Interviewer: What stands out on this target's surface?

Designer: A histidine from the HExxH motif, the zinc-binding signature of this enzyme family. The target is an M48 family metallopeptidase from Bacteroidota, and the binder is a nanobody. Every structure and every effect we discuss is computed, resting on a structure prediction model's score for the interface; nothing is measured.

Interviewer: Here are both chains, numbered sequentially.
Target: MSREVNNQCHGKKDGERVIRKWFREKAKHHFENILETTFPKFKKYSVPFPELSIRQMPTRWGSCTPKGKVILNLELVKAPKGCIEYVIIHELCHLIEHNHTKAFYDLQETIFPEWKKWKERLEYQLV
Starting binder: EVQLQASGGGLVQAGGSLRLSCAASGSDFDISIMAWYRQSPGKERELVAKSIFRSTEYADSVKGRFTISNDAAKNTVDLQMNSLKPEDTAVYYCNALDLGPKIRPSDPYDVWGQGTQVTVSS

Computed backbone of the complex, before any changes:
């Protein structure tokens, strides 16, 4: 790690790009680990394991595409694990309940009873 | 900034066809739910078609005549309108709804495009 950062970049601009790429890859691995431990909670709903990708998004911590891909904001990596779990569970719930209806919130609360705590943490500490 | 641009409106005779297109500018378009709404003068905006996770929803008045489709390569959501009737005359709006957790709680869940006028003459 330190050798990659310190000595092997030809220019400052290239070094920053390599560090950003490496950081993005580490964040993806972290999110994938959390997704793997979280997804079993959805087994009885017969949803497929989602493809995961990372983007910097200006307005959202996460998104679920019409094809069922889960997208997480790179900046979410800075959040406590519970916040990351909340976002992942929220997007997985959208594979089952596509709008913010009573059924969606009942599902989310069933899967993750502490969701309000972590949603509030995310809104007040990372904004 | 994310903005939606609707295009393809115009004047057409009853029984004709039009294809509307909605493109996002400024960011990737493959976020959540894409929809088309329409509004006639003096009426409330109403849903026409919605693209939901691997399925579609249509207003009863347009079923079998209108088709919503996604073009991932162009980052557009299109509305093919066939067998048009005078009552389809309206300003058509596209809408992108992303229900993911917001960074700012006050930010809206949705984005609206400019409207495009569709006029169907008898």

Designer: That histidine is the target's His90. The binder's third loop, CDR3, runs past it: Leu99 and Pro101 both touch it. Nearby, CDR3 also meets the target's Arg60 and Trp61, while Asp28 and Asp30 in CDR1 form salt bridges with the target's Arg55. This design is the first incumbent.

Interviewer: Start with L99S, in CDR3. Tighter, looser, or same binding?

Designer: Looser, by prediction. Leu99 makes backbone hydrogen bonds to the target's His90 and His100, and its side chain rests on His94, Asn99 and His100. The model doesn't settle on a pose for Ser99, so its contacts can't be read. Serine is smaller and more polar, which probably costs greasy contact. Leu99 stays.

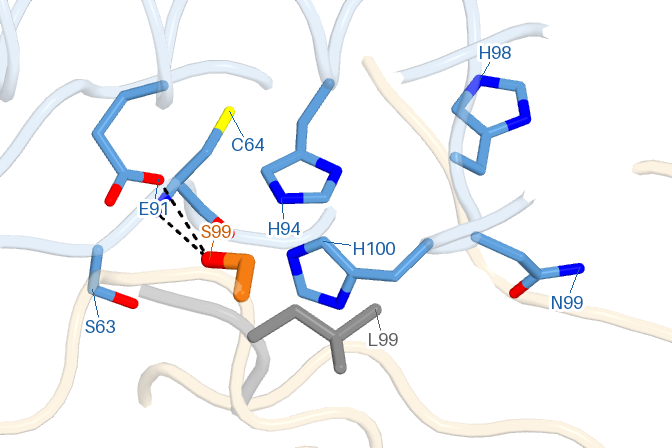
L99S beside the target's His94, Asn99 and His100, with the old side chain gray, the new one orange and the target blue. The close-ups each come from a single predicted structure, whose polar contacts are dashed; the text goes by what most predictions agree on, which may be fewer bonds.

Interviewer: Next is I103G, further along CDR3. Up, down, or flat?

Designer: Down, and the predicted loss is large. Ile103 pairs backbone to backbone with the target's Thr59 and lies against Thr59, Arg60 and Trp61. No reliable placement emerges for the glycine. It has no side chain to cover those residues, a likely part of the problem. The incumbent is unchanged.

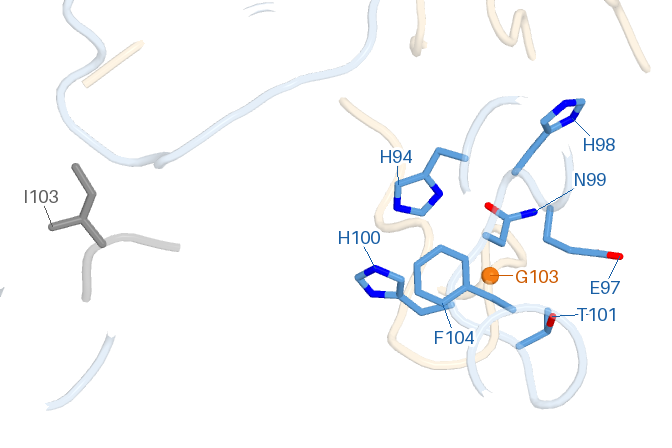
I103G, laid onto the earlier design's pose, with the target's His94, His98 and Phe104 among the residues drawn.

Interviewer: P105Y puts a large aromatic residue in CDR3. Would it likely compromise the hold on the target?

Designer: Yes, severely, according to the prediction. Pro105 sits against the target's Glu123. The variant's pose is too uncertain to say what Tyr105 touches. Tyrosine is much bulkier than proline, so poor fit is a reasonable suspicion. Pro105 remains.

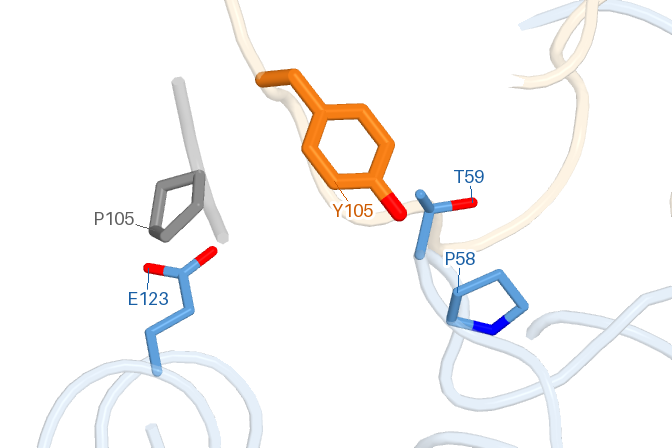
P105Y, laid onto the earlier design's pose, near the target's Pro58, Thr59 and Glu123.

Interviewer: Now a double variant in CDR3, L97Y/G100R. Might it bind more poorly?

Designer: Yes, far more poorly, as modelled. Leu97 has no steady contact with the target, and Gly100 only grazes the target's Arg60, Gly62, His90 and Glu91. The new pose is unreliable. Arginine's bulk in glycine's place may hurt, but the swaps come together, so neither can be blamed alone. Both are dropped.

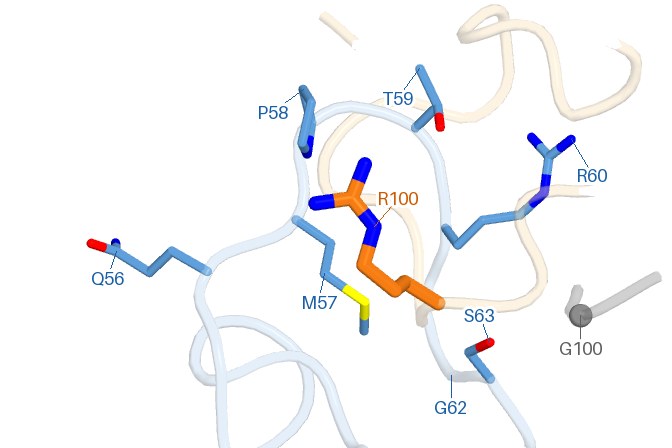
G100R from the double variant, laid onto the earlier design's pose, near the target's Pro58, Arg60 and Gly62.

Interviewer: Over to CDR1 for S32R. Tighter, looser, or same?

Designer: Tighter, the model predicts. Yet Ser32 merely brushes the target's Pro66, and Arg32 does no more. Elsewhere, the binder's Arg54 even loses a backbone-to-backbone hydrogen bond with Pro66. The contacts don't explain the gain. S32R joins the incumbent.

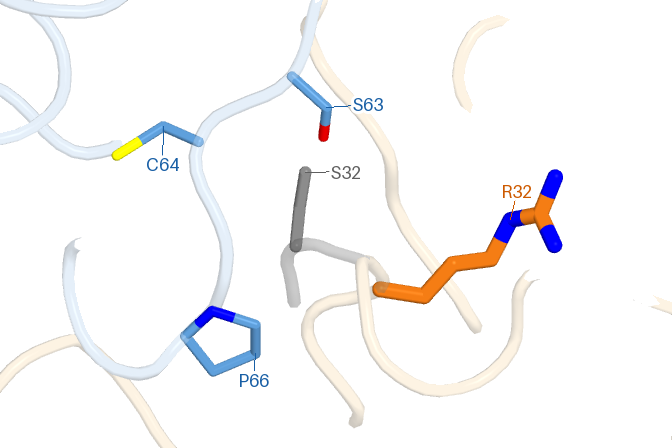
S32R near the target's Ser63, Cys64 and Pro66.

Interviewer: Back to position 99, with L99V. Up, down, or flat?

Designer: Down, in the prediction. Val99 keeps the backbone hydrogen bonds to the target's His90 and His100 and adds one to His94. Its side chain, though, rests only on His94, giving up Asn99 and His100. The binder's Asp98 also loses its hydrogen bond to the target's Ser63, although Asp28 gains a salt bridge with Arg60. Valine is shorter than leucine and probably covers too little here. Leu99 stays.

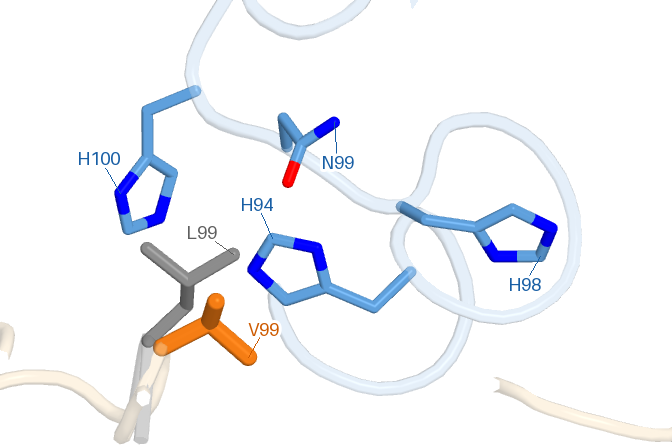
L99V beside the target's His94, Asn99 and His100.

Interviewer: P101G strips a side chain from CDR3. Does that likely compromise the hold?

Designer: Yes, and badly, by prediction. In the incumbent, Pro101 pairs backbone to backbone with the target's Trp61 and sits against Trp61, Tyr86, Val87 and His90. The glycine's pose can't be trusted, but without a side chain it can't fill that space, which likely matters. Pro101 stays.

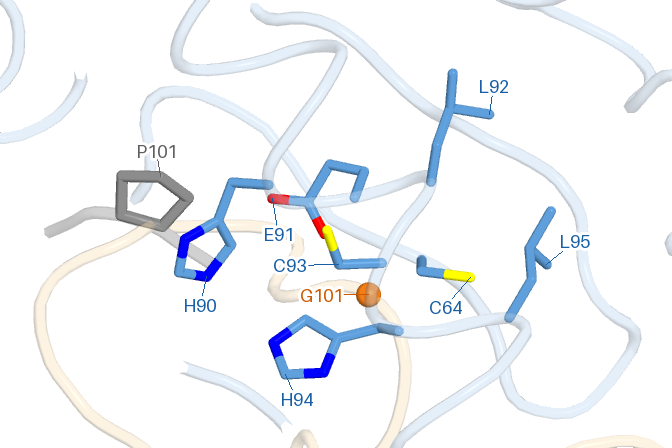
P101G, laid onto the earlier design's pose, near the target's His90, Glu91 and His94.

Interviewer: K102R trades one positive residue for another in CDR3. Is poorer binding expected?

Designer: No; better binding is expected. Lys102 lies along the target's Arg60, and Arg102 does the same. Both carry a positive charge, so charge doesn't distinguish them, and the contacts don't account for the improvement. K102R is carried forward alongside S32R.

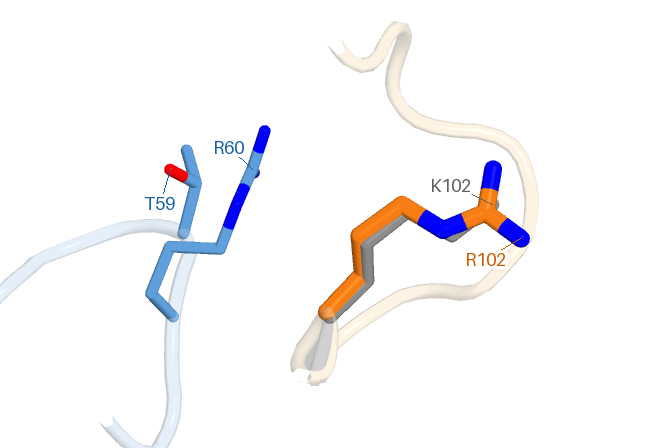
K102R near the target's Thr59 and Arg60.

Interviewer: In CDR2, F53L removes an aromatic ring. Tighter, looser, or same?

Designer: About the same, as predicted. Phe53 covers the target's Pro48, Lys67, Gly68, Leu95 and His98. Leu53 keeps only Leu95 and His98, plus the backbone-to-backbone hydrogen bond with Pro66. Perhaps a greasy side chain against Leu95 is enough. With no clear gain, the incumbent keeps Phe53.

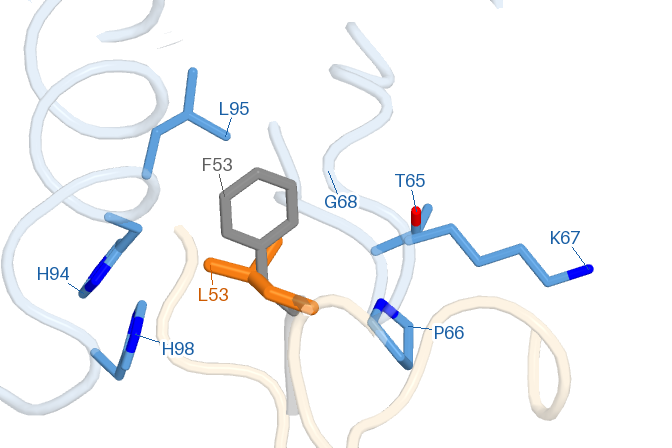
F53L near the target's Pro66, Leu95 and His98.

Interviewer: Y109S, at the far end of CDR3: up, down, or flat?

Designer: Down, with a large predicted loss. Tyr109 rests on the target's His100 and makes a backbone hydrogen bond to Arg60. Ser109 only skims Arg60. The binder's Asp107 does reach Thr59, but Arg54 leaves Pro48. The small serine probably can't replace the ring against His100. Tyr109 stays.

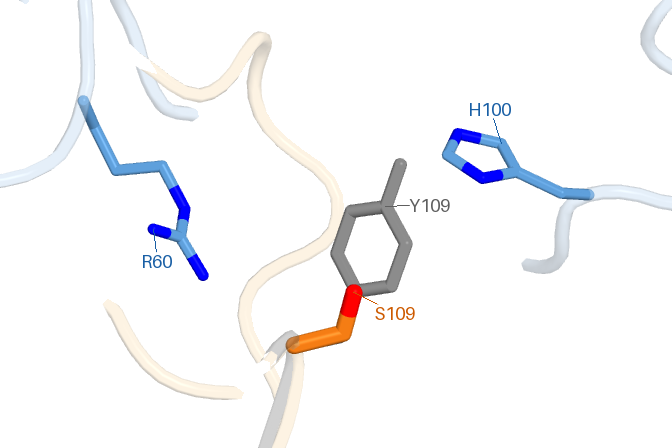
Y109S near the target's Arg60 and His100.

Interviewer: I52F enlarges a greasy CDR2 side chain. Would that compromise the hold?

Designer: Yes, likely, according to the model. Ile52 touches the target's His98; Phe52 touches His98, His94 and Leu95. Meanwhile, the binder's Pro105 loses its contact with Glu123. More contact at position 52 doesn't translate into a better prediction, and the extra bulk may disturb the fit. Ile52 is kept.

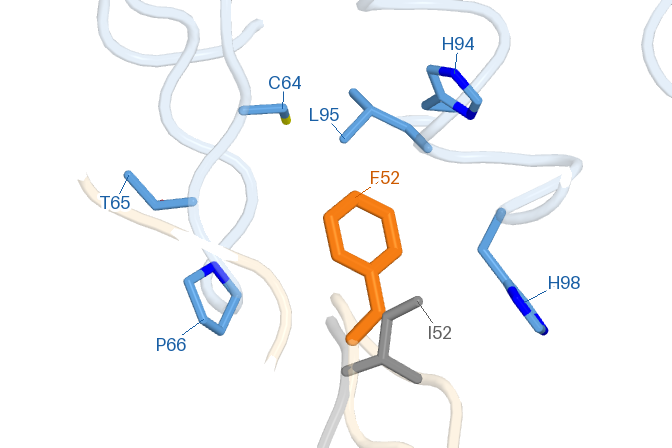
I52F near the target's His94, Leu95 and His98.

Interviewer: Position 102 again, now R102P. Might it bind more poorly?

Designer: Yes, poorer binding is predicted. Arg102 lies along the target's Arg60, whereas Pro102 just grazes Thr59, Arg60 and Trp61. The binder's Phe53 and Arg54 also leave Pro48, though Arg54 regains its backbone pairing with Pro66. Proline's shorter reach is a plausible reason. Arg102 remains.

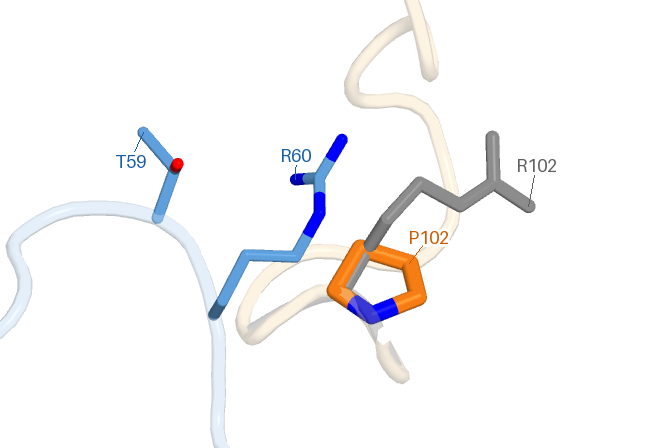
R102P near the target's Thr59 and Arg60.

Interviewer: L99F tries a larger side chain at 99. Tighter, looser, or same?

Designer: Looser, by a wide predicted margin. Phe99 keeps every listed contact of Leu99: backbone hydrogen bonds to the target's His90 and His100, and packing against His94, Asn99 and His100. Elsewhere, Phe53 and Arg54 come away from Pro48. The ring may simply be too big for this spot. Leu99 stays.

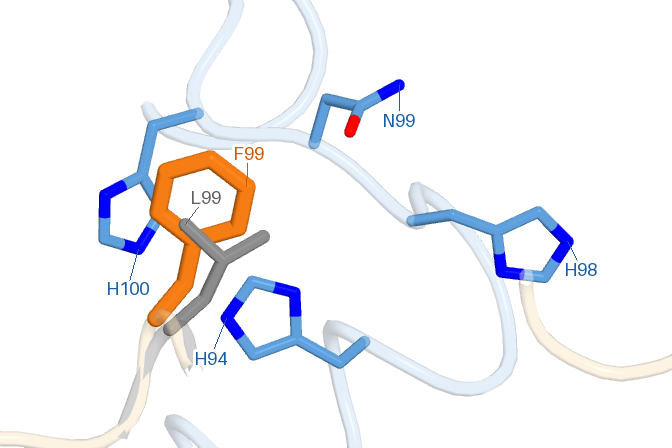
L99F beside the target's His94, Asn99 and His100.

Interviewer: Another CDR3 pair, L97E/P101V. Up, down, or flat?

Designer: Up, the model predicts. Glu97 grazes the target's Asn99, where Leu97 has no steady contact. Val101 keeps Pro101's packing on Trp61, Tyr86, Val87 and His90. It also keeps the backbone pairing with Trp61, extends it to Gly62, and adds a backbone hydrogen bond to Glu91. Proline's ring limits backbone hydrogen bonding, so valine may help there, but nothing separates the two swaps. Both join the incumbent.

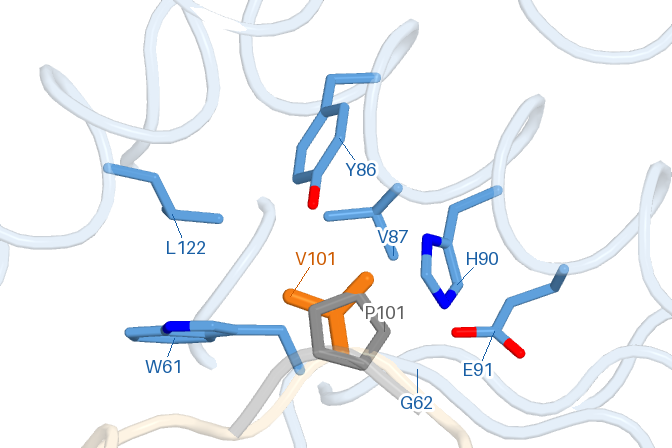
P101V from the double variant, near the target's Trp61, Tyr86, His90 and Glu91.

Interviewer: V101Y then enlarges that new valine. Does it likely compromise the hold?

Designer: Yes, heavily, by prediction. Tyr101 keeps the backbone bonds to the target's Trp61, Gly62 and Glu91. It even adds side-chain hydrogen bonds to Tyr86 and Glu123 and packing on Leu122. But it loses Val87, and the binder's Leu99 drops its backbone bond to His90. Tyrosine's size probably costs more than its new contacts return. Val101 stays.

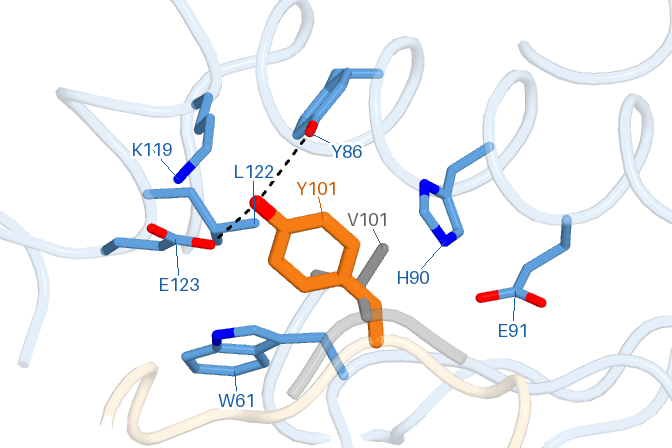
V101Y near the target's Trp61, Tyr86, Leu122 and Glu123.

Interviewer: F29S, in CDR1, swaps a greasy residue for a polar one. Is poorer binding expected?

Designer: No; the variant is predicted to bind better. Neither Phe29 nor Ser29 has a steady contact with the target, so the interface offers no explanation. F29S is carried forward.

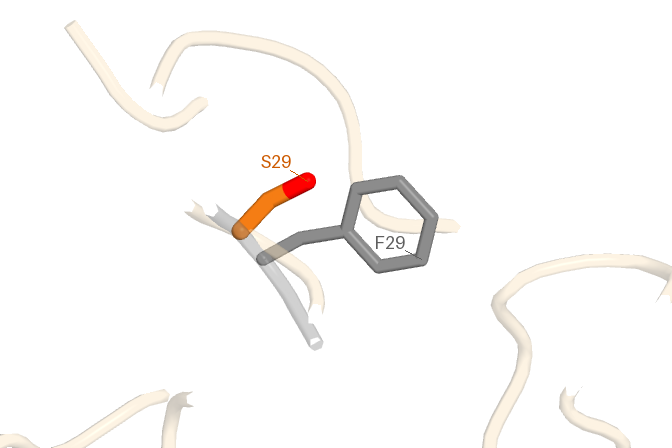
F29S in CDR1, with no target residue close enough to be drawn.

Interviewer: R102D reverses the charge facing the target's Arg60. Tighter, looser, or same?

Designer: Looser, and by a lot in the prediction. Asp102 still lies against Arg60 and gains a salt bridge with it. Elsewhere, the binder's Ile33 leaves Pro66 and Phe53 leaves Pro48, while Phe53 picks up Pro66 and His98. An opposite charge looks sensible on paper, and the contacts don't explain so large a drop. Arg102 stays.

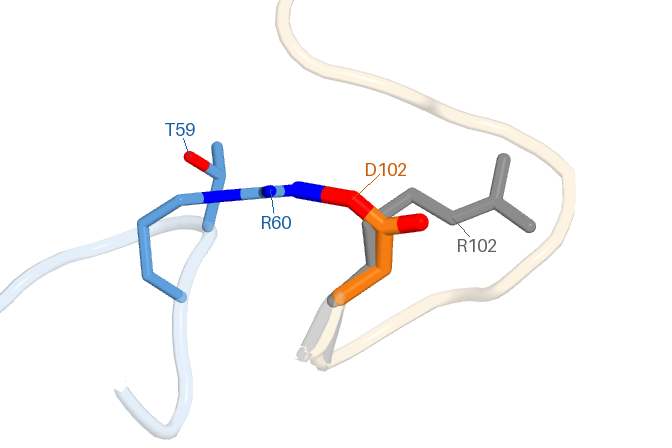
R102D near the target's Thr59 and Arg60.

Interviewer: And F53Y, back in CDR2? Up, down, or flat?

Designer: Flat, or close to it, as modelled. Tyr53 keeps the backbone pairing with the target's Pro66 and the packing on Lys67, Gly68 and Leu95, losing only Pro48. The ring seems to do similar work with or without the hydroxyl. Phe53 stays.

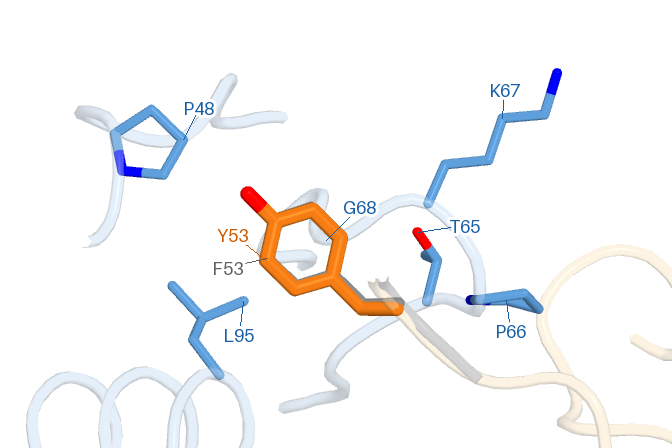
F53Y near the target's Pro48, Pro66, Lys67 and Leu95.

Interviewer: So which design stands as the overall best?

Designer: The incumbent carrying F29S/S32R/L97E/P101V/K102R, predicted to bind far better than the starting design.
Final binder: EVQLQASGGGLVQAGGSLRLSCAASGSDSDIRIMAWYRQSPGKERELVAKSIFRSTEYADSVKGRFTISNDAAKNTVDLQMNSLKPEDTAVYYCNAEDLGVRIRPSDPYDVWGQGTQVTVSS

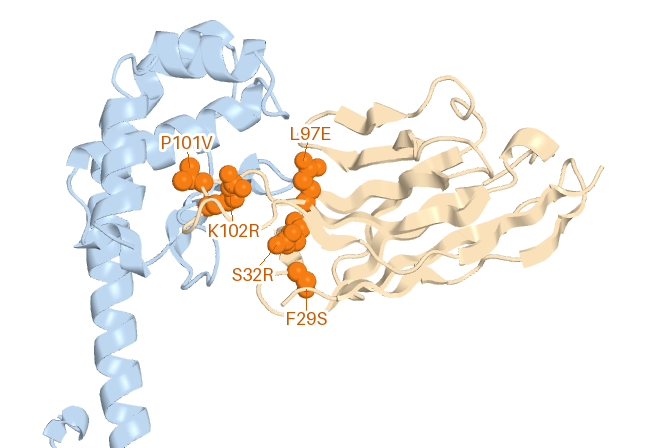
The whole final complex, target pale blue and binder pale orange, with the changed side chains as orange spheres.

Interviewer: What does this target want from a binder?

Designer: The predictions favor a snug, mostly greasy CDR3. Position 99 wants leucine against His94 and His100: serine, valine and phenylalanine all score worse. Position 101 wants a compact side chain among Trp61, Tyr86, Val87 and His90. Glycine and tyrosine both fare far worse, while valine does well, though only tested alongside L97E. Ile103 should keep covering Thr59, Arg60 and Trp61, and Tyr109 should keep its ring on His100.

Interviewer: And around those?

Designer: At 102, beside Arg60, arginine is favored over lysine, proline and aspartate, so matching opposite charges isn't a safe rule here. In CDR2, Ile52 is preferred to phenylalanine, while position 53 tolerates phenylalanine, leucine or tyrosine near Leu95. In CDR1, S32R and F29S help for reasons the contacts don't show, and Asp28 and Asp30 keep their salt bridges with Arg55, though neither is tested by a swap.

Interviewer: What should be avoided?

Designer: Glycine at 101 or 103, and added bulk at 52, 99, 101 or 105. Be wary of it at 100 too, though that swap is only seen paired with L97Y. And don't just count contacts: F99, Y101 and D102 all keep or gain them at their own positions, yet are predicted to bind far worse.